# Shaping a minibinder against AdcA

We begin with a helical minibinder of 71 residues that lays its first two helices against AdcA, a putative zinc-binding lipoprotein of a zinc transport system in Bacilli.

Target sequence: MKKNAKTYTAKLEKLDNDFKTGLKGAKNRDFVTQHAAFQYLAKEYDLHQIAIAGLSPDQEPSPKRLAELQKFVKKHDTKIIYFEEVASPKIAQTLADETGAKMEVLSPIEGITAKEQKQGIDYISYMEDNLKALQKTIK

Starting binder: MKEVKERAAKRFEELIDKAIDLLGDEALGKVFVAESEFAQEVAEANSEEAVDKALEEYKKILEKMVGGKLN

The predicted pose of the binder on its target:
Amino acid sequence: MKKNAKTYTAKLEKLDNDFKTGLKGAKNRDFVTQHAAFQYLAKEYDLHQIAIAGLSPDQEPSPKRLAELQKFVKKHDTKIIYFEEVASPKIAQTLADETGAKMEVLSPIEGITAKEQKQGIDYISYMEDNLKALQKTIK
Amino acid sequence: MKEVKERAAKRFEELIDKAIDLLGDEALGKVFVAESEFAQEVAEANSEEAVDKALEEYKKILEKMVGGKLN
């Protein structure tokens, strides 16, 4: 019996509810990422993305920007800095090392390839993993 | 389009620096969030007009934070 659009719609509704309930009432809604790759997710669930790379994604952040990010991370006691598994973690690692924050993987929605979909990785599982990772700081 | 986007990014970095100077370290979070929103809107822009509109929109957002004009 093949699955139909109704079954997938129910899974999407559950995913949406998982995000809403899992992030409801969080005292902190800021999350620090290596790149500004999660703005659609942030808008959908009222999260606030802070990207280390800022407006210069191909270059290392300036010493001034790193100092400002360190001030932010220290003031707000940021425990987690997120990075994309398929990208070099160098920028995120630098900030984590200087602040004591830990690194966690967050996977952008655009990172699901046709190859990954063929291997059984789907949008729902990708996003449920993202929710678990986000709940380590959005709480 | 690359040069237009790079020029806009450099201009917005200047506006951010001025906003932080006026507001102090307490504003870092709000300013960086606005930066991420601006970065996404510029990344999706397909014309110089769209880039210019994004820059003007986010300049106004920063001006509301500081309560005045930013040059």

From binder helix 1, Ala9, Phe12 and Glu13 gather around Leu55 in a target loop. From helix 2, Phe32 sits between a target strand and helix, Val33 and Ser36 follow the strand, and Asp25 and Glu26 pair with target Lys71 and Lys75. Every structure and binding effect we discuss is computed, not measured.

## Step 1: G29I+S36M+E37Q

Carrying G29I+S36M+E37Q, the binder is predicted to interact far more weakly than the starting design. In helix 2, Gly29 and Glu37 only graze the target, while Ser36 hydrogen-bonds to the backbone of target Gln49. The variant has no reliable placement, and we cannot single out a culprit. We keep the starting design.

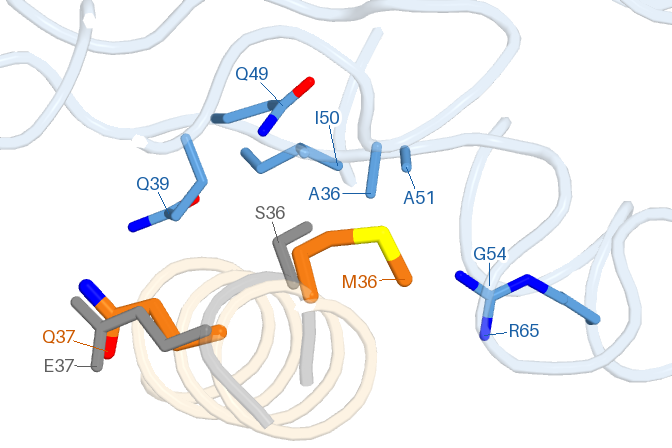
S36M+E37Q laid onto the earlier pose near target Gln39, Gln49 and Ala51, with old side chains gray, new ones orange and target residues blue. In every panel, a dashed line is a polar contact in that particular model; some don't hold up in repeat predictions, and the text doesn't count them.

## Step 2: S36Y

S36Y appears highly detrimental to modeled binding. This substitution alone leaves the binder without a convincing pose. Serine's hydroxyl sits close to the target backbone, and an aromatic ring probably cannot fit there.

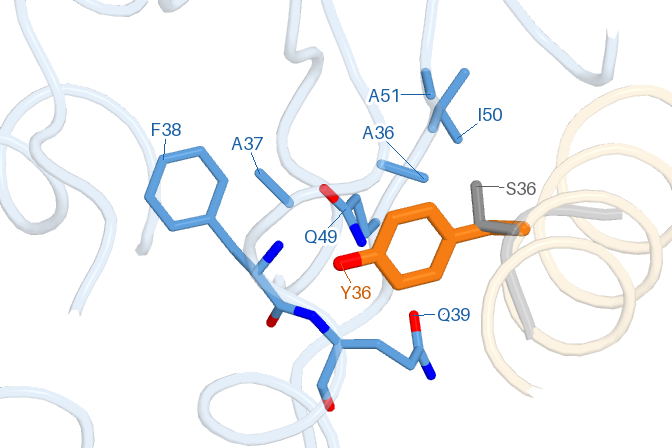
S36Y laid onto the earlier pose, near target Gln39, Gln49 and Ala51.

## Step 3: V33F

The V33F substitution reduces predicted affinity. Binder Val33 rests on target His48 and Ile50, whereas phenylalanine keeps only His48, and binder Ser36 stops packing against target Gln49. The larger side chain may disturb how helix 2 lies along the strand.

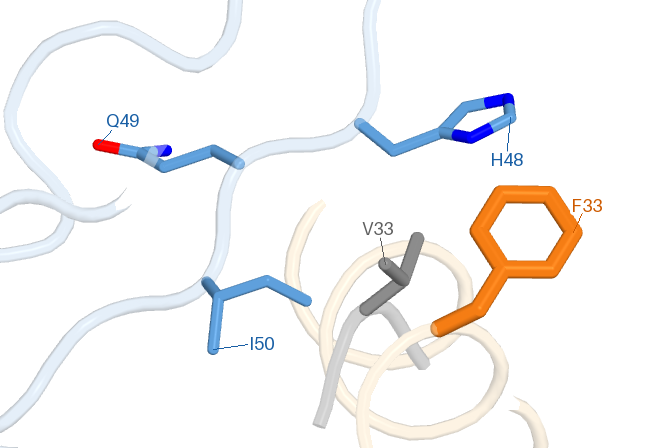
V33F beside target His48, Gln49 and Ile50.

## Step 4: F32Y+S36V

Alter the binder by F32Y+S36V, and its predicted grip loosens greatly. Binder Phe32 nestles among target Ile50, Arg65, Glu68 and Leu69, but the variant finds no dependable pose. Adding a hydroxyl to that largely greasy site could hurt, as could removing the one on binder Ser36.

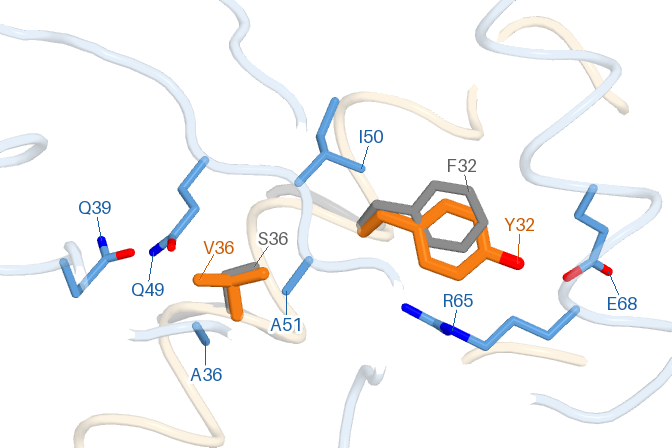
F32Y+S36V laid onto the earlier pose, near target Gln49, Ile50 and Glu68.

## Step 5: L28M+V33T+S36T

Here's the takeaway for L28M+V33T+S36T: predicted binding deteriorates. Binder Met28 adds contact with target Lys71 and Phe72, and binder Thr36 bonds to the target backbone at Gln49 and Ala51. Binder Thr33, however, loses target Ile50. Notice that added contacts need not mean a better design.

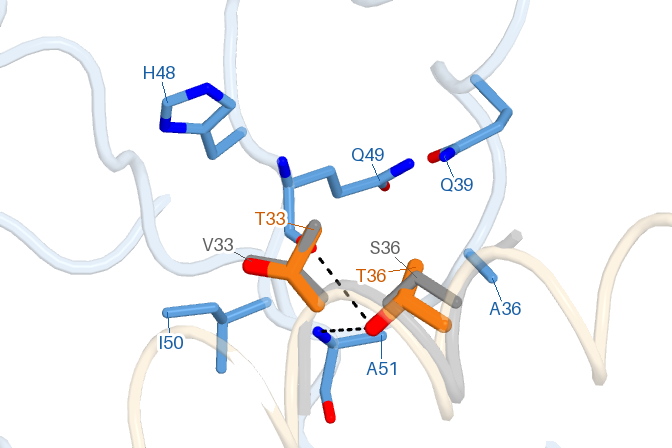
V33T+S36T beside target His48, Gln49, Ile50 and Ala51.

## Step 6: E37K

Variant E37K is predicted to preserve affinity. Binder Glu37 skims target Gln39, and lysine skims target His48 instead. Neither engages closely, which may be why reversing the charge is tolerated. The starting design remains the best design so far.

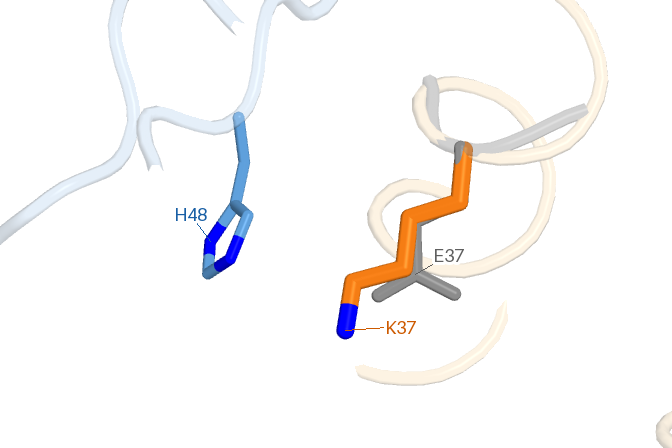
E37K near target His48, with the old binder laid onto the new pose.

## Step 7: E37M

Carrying E37M, the binder forms a weaker predicted interaction than the best design so far. Methionine leans on target Gln39, which glutamate hardly reaches, so the contacts don't explain the loss. We leave it behind.

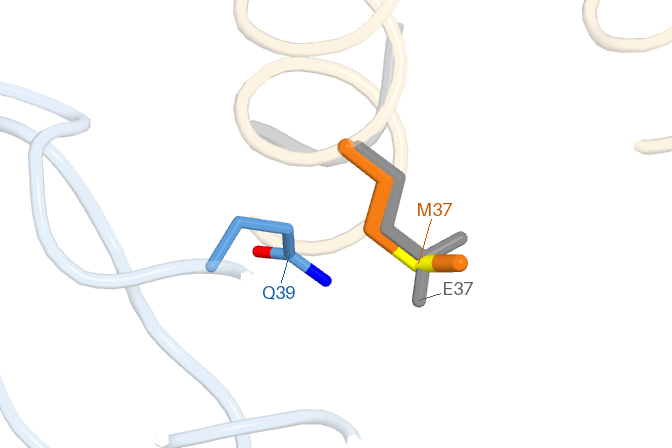
E37M beside target Gln39.

## Step 8: E37R

E37R appears inconsequential for computed binding. Like lysine, arginine trades a faint touch on target Gln39 for one on His48. The pose shifts and helix 1 rearranges its polar contacts, with no net advantage, so we don't adopt it.

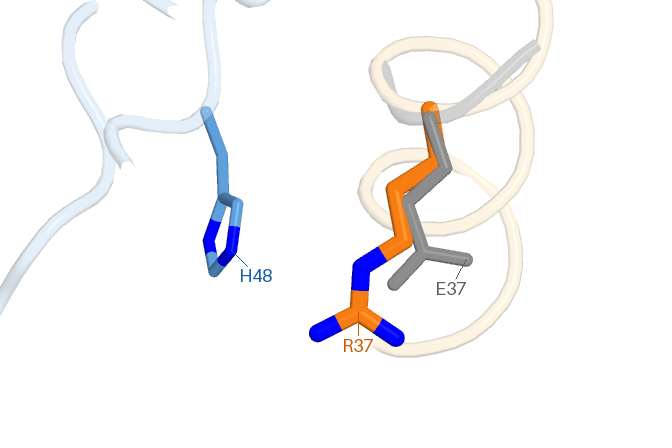
E37R near target His48, with the old binder laid onto the new pose.

## Step 9: E26D+E56K

The E26D+E56K substitutions are about neutral for predicted affinity. The shorter Asp26 gives up packing against target Lys75 but keeps the salt bridge, and binder position 56, in helix 3, makes no lasting target contact either way. Neither is carried forward.

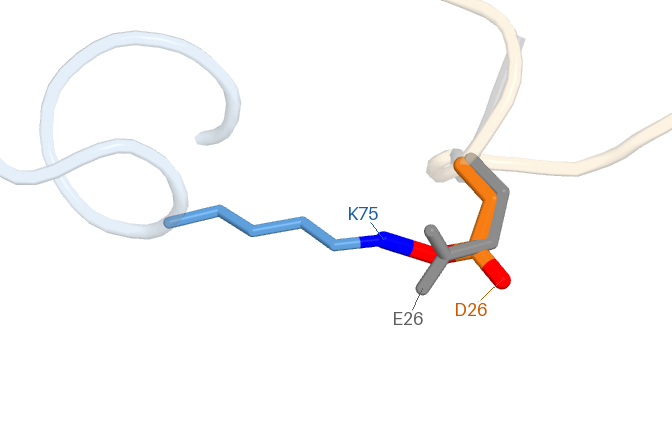
E26D beside target Lys75.

## Step 10: F32K+S36N

With F32K+S36N, the binder's modeled grip is much looser. No trustworthy pose emerges. Lysine would bring a charge to hydrophobic target Ile50 and Leu69, and asparagine may crowd the strand where serine fits; either could be responsible.

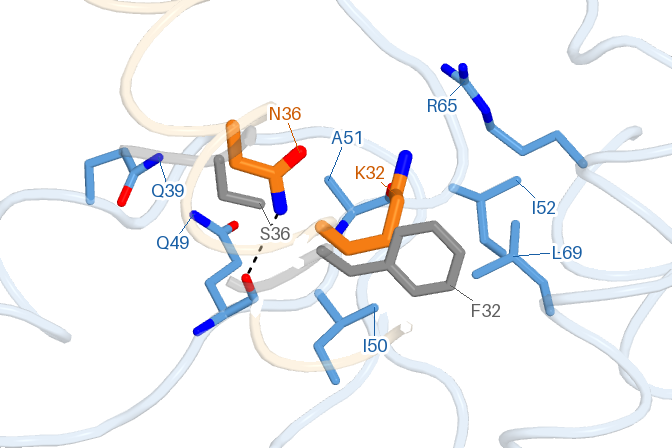
F32K+S36N near target Gln49, Ile50 and Leu69.

## Step 11: A9E+E26K+G68I

The takeaway for A9E+E26K+G68I is that predicted binding deteriorates sharply. Binder Glu9 still meets target Leu55, but now sets a charge against it. Binder Lys26 forfeits the salt bridge to target Lys75, while binder loop position 68 stays out of steady contact. Both charge changes are plausible causes.

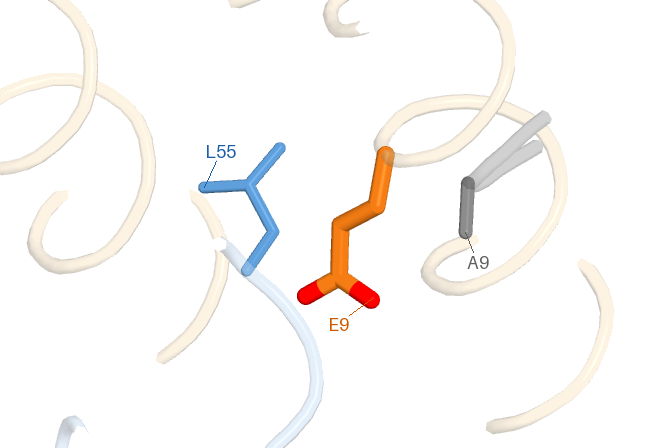
A9E beside target Leu55.

## Step 12: A39L

Variant A39L is predicted to enhance affinity. On helix 2, Ala39 scarcely reaches target Ala36 and Leu55, whereas leucine settles against target Gly54 and Leu55, apparently filling spare room with nonpolar surface. Binder Phe32 and Gln40 also gain packing, though Phe12 loses target Leu55. This becomes the best design so far.

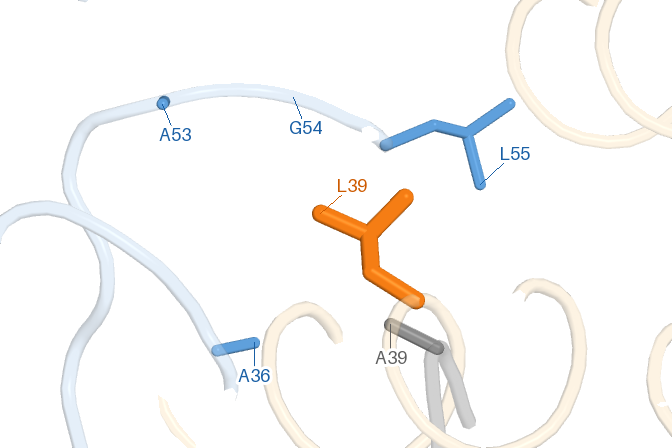
A39L beside target Ala36, Gly54 and Leu55.

## Step 13: D17S

Carrying D17S, the binder is expected to bind more weakly than the best design so far. There, Asp17 on helix 1 forms salt bridges with target Lys64 and Arg65; serine offers only a hydrogen bond to Lys64. The negative charge seems worthwhile despite nearby target Glu68.

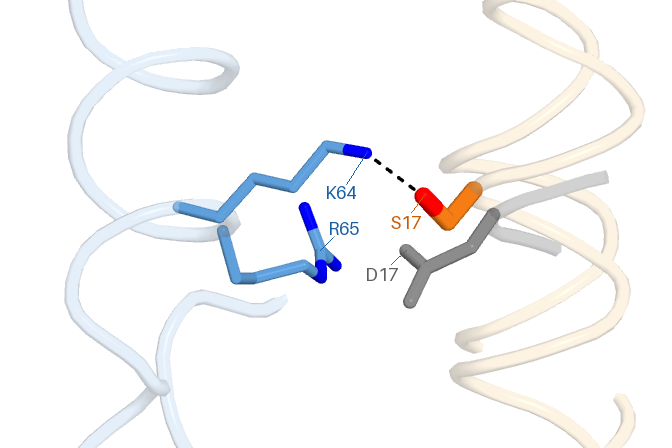
D17S beside target Lys64 and Arg65.

## Step 14: D17A+E26D+F32M

D17A+E26D+F32M appears severely detrimental to predicted binding. Binder Ala17 loses the aspartate's salt bridges, Asp26 gains one with target Lys75, and Met32 keeps phenylalanine's partners except target Arg65. Given step 13, the lost charge probably contributes. We stay with A39L alone.

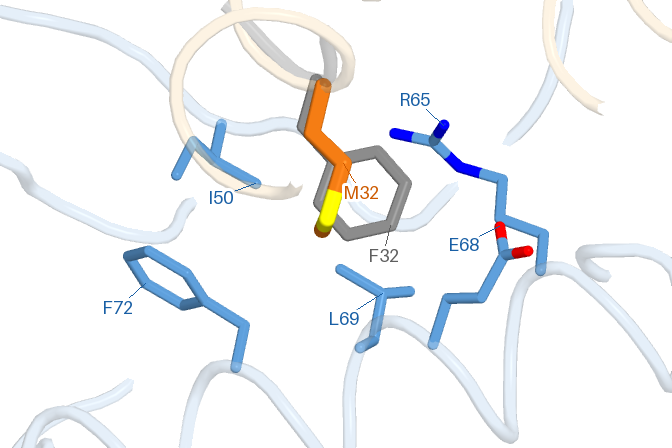
F32M among target Ile50, Arg65, Leu69 and Phe72.

## Step 15: E35G+S36V

The E35G+S36V substitutions greatly reduce predicted affinity. The variant has no credible pose. Glycine removes binder Glu35's salt bridge to target Arg65 and may destabilize helix 2, while valine cannot make serine's hydrogen bonds to the target backbone at Gln49 and Ala51.

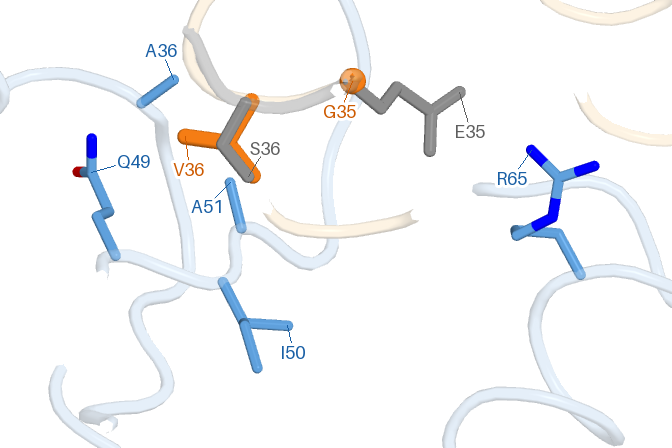
E35G+S36V laid onto the earlier pose, near target Gln49, Ala51 and Arg65.

## Step 16: E6T+E35R+E37Y

Alter the binder by E6T+E35R+E37Y, and its predicted grip tightens. Binder Arg35 gives up the salt bridge to target Arg65 and lies against it despite their like charges, while hydrogen-bonding to the target backbone at Ala51, Ile52 and Ala53. Binder Glu13 now pairs with that target arginine, perhaps easing the repulsion.

Binder Tyr37 loses a hydrogen bond to target Gln39 but rests against it and Lys43. Binder position 6 still only brushes target Leu55. The backbone bonds are an appealing explanation, but no substitution is isolated. All three go forward.

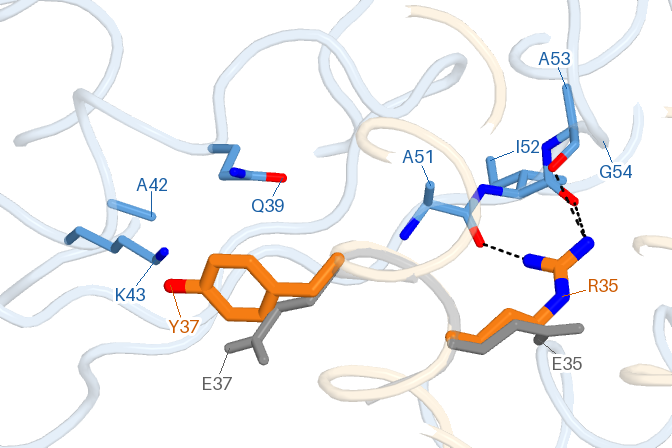
E35R+E37Y beside target Gln39, Lys43, Ala51, Ile52 and Ala53.

## Step 17: F32L+Y37K

Here's the takeaway for F32L+Y37K: predicted binding improves. Binder Leu32 keeps hydrophobic target Ile50, Leu69 and Phe72 while releasing charged Arg65 and Glu68. Binder Lys37 retains target Gln39 but not Lys43, and binder Val33 regains target Ile50. Leucine may fit the pocket better, though we cannot divide the credit. We keep both.

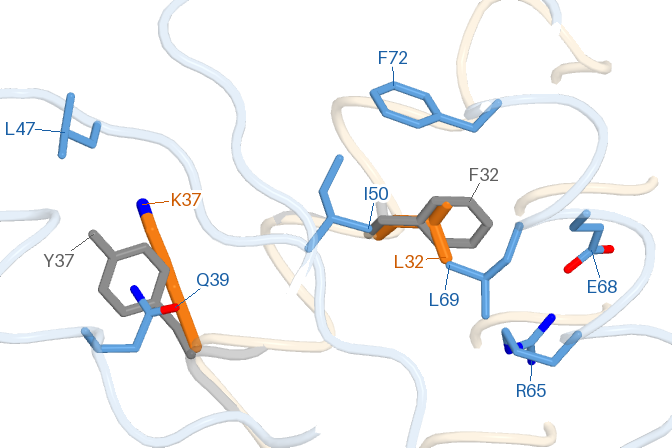
F32L+Y37K beside target Gln39, Ile50, Leu69 and Phe72.

## Step 18: S36P

Variant S36P is predicted to lower affinity drastically. The binder can no longer be placed with confidence. Proline lacks the hydroxyl that bonds to target Gln49 and Ala51, and it probably distorts helix 2 as well.

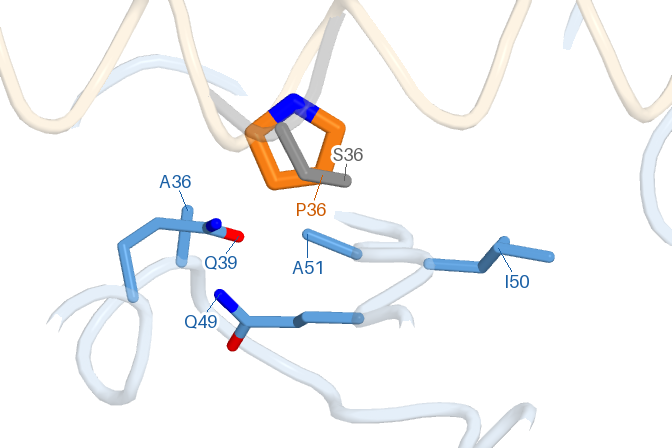
S36P laid onto the earlier pose, near target Gln49, Ile50 and Ala51.

## Step 19: K5E+S36T

Carrying K5E+S36T, the binder forms a far weaker predicted interaction than the best design so far. Binder Lys5 only grazes target Leu55, while Ser36 bonds to the target strand; the variant has no settled pose. Threonine's extra methyl may crowd the strand, but it is accommodated in step 5, so the charge reversal may matter too. Neither is kept.

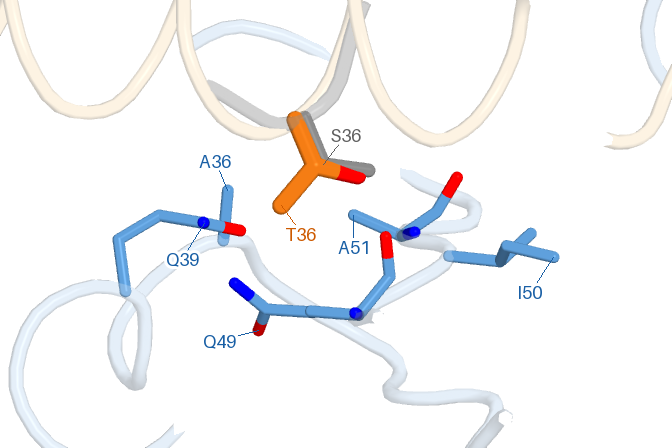
S36T laid onto the earlier pose, near target Gln49, Ile50 and Ala51.

## The resulting design

The overall best comes from step 17. It carries E6T+F32L+E35R+E37K+A39L relative to the start, and is predicted to bind far better, with a confidently modeled interface.

Final binder: MKEVKTRAAKRFEELIDKAIDLLGDEALGKVLVARSKFLQEVAEANSEEAVDKALEEYKKILEKMVGGKLN

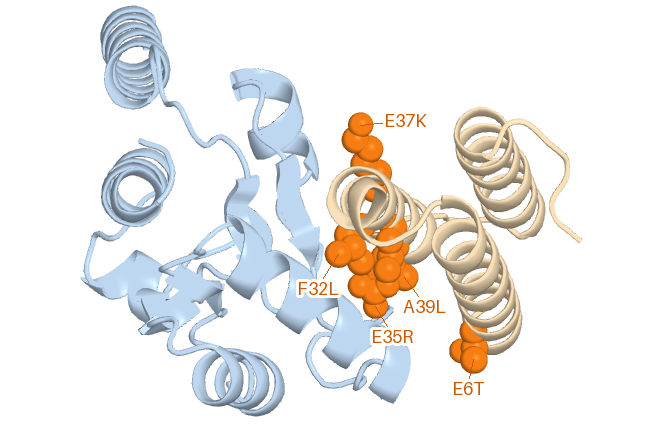
The final complex, with the target pale blue, the binder pale orange and side chains that differ from the start as orange spheres.

## What this target wants from a binder

The predictions favor a helix held close to the target strand, with a small hydrogen-bonding serine at binder position 36. Every variant replacing it fares worse, although only tyrosine and proline are tried alone.

Around that serine, they favor moderately sized hydrophobic side chains: binder Leu39 against target Gly54 and Leu55, binder Val33 on target His48 and Ile50, and binder Leu32 among target Ile50, Leu69 and Phe72. They also favor binder Arg35 reaching the target backbone, and acidic binder residues, especially Asp17, facing the lysines and arginine of the target helix. Of the new residues, only Leu39 shows a predicted gain alone; Leu32 and Arg35 arrive in company.

Binder position 37 accepts either charge, though methionine there fares worse. The predictions argue against bulk or proline at binder position 36, phenylalanine at 33 and loss of the acid at 17, and, more tentatively, against a charge at 9 or 32 or a lysine at 26.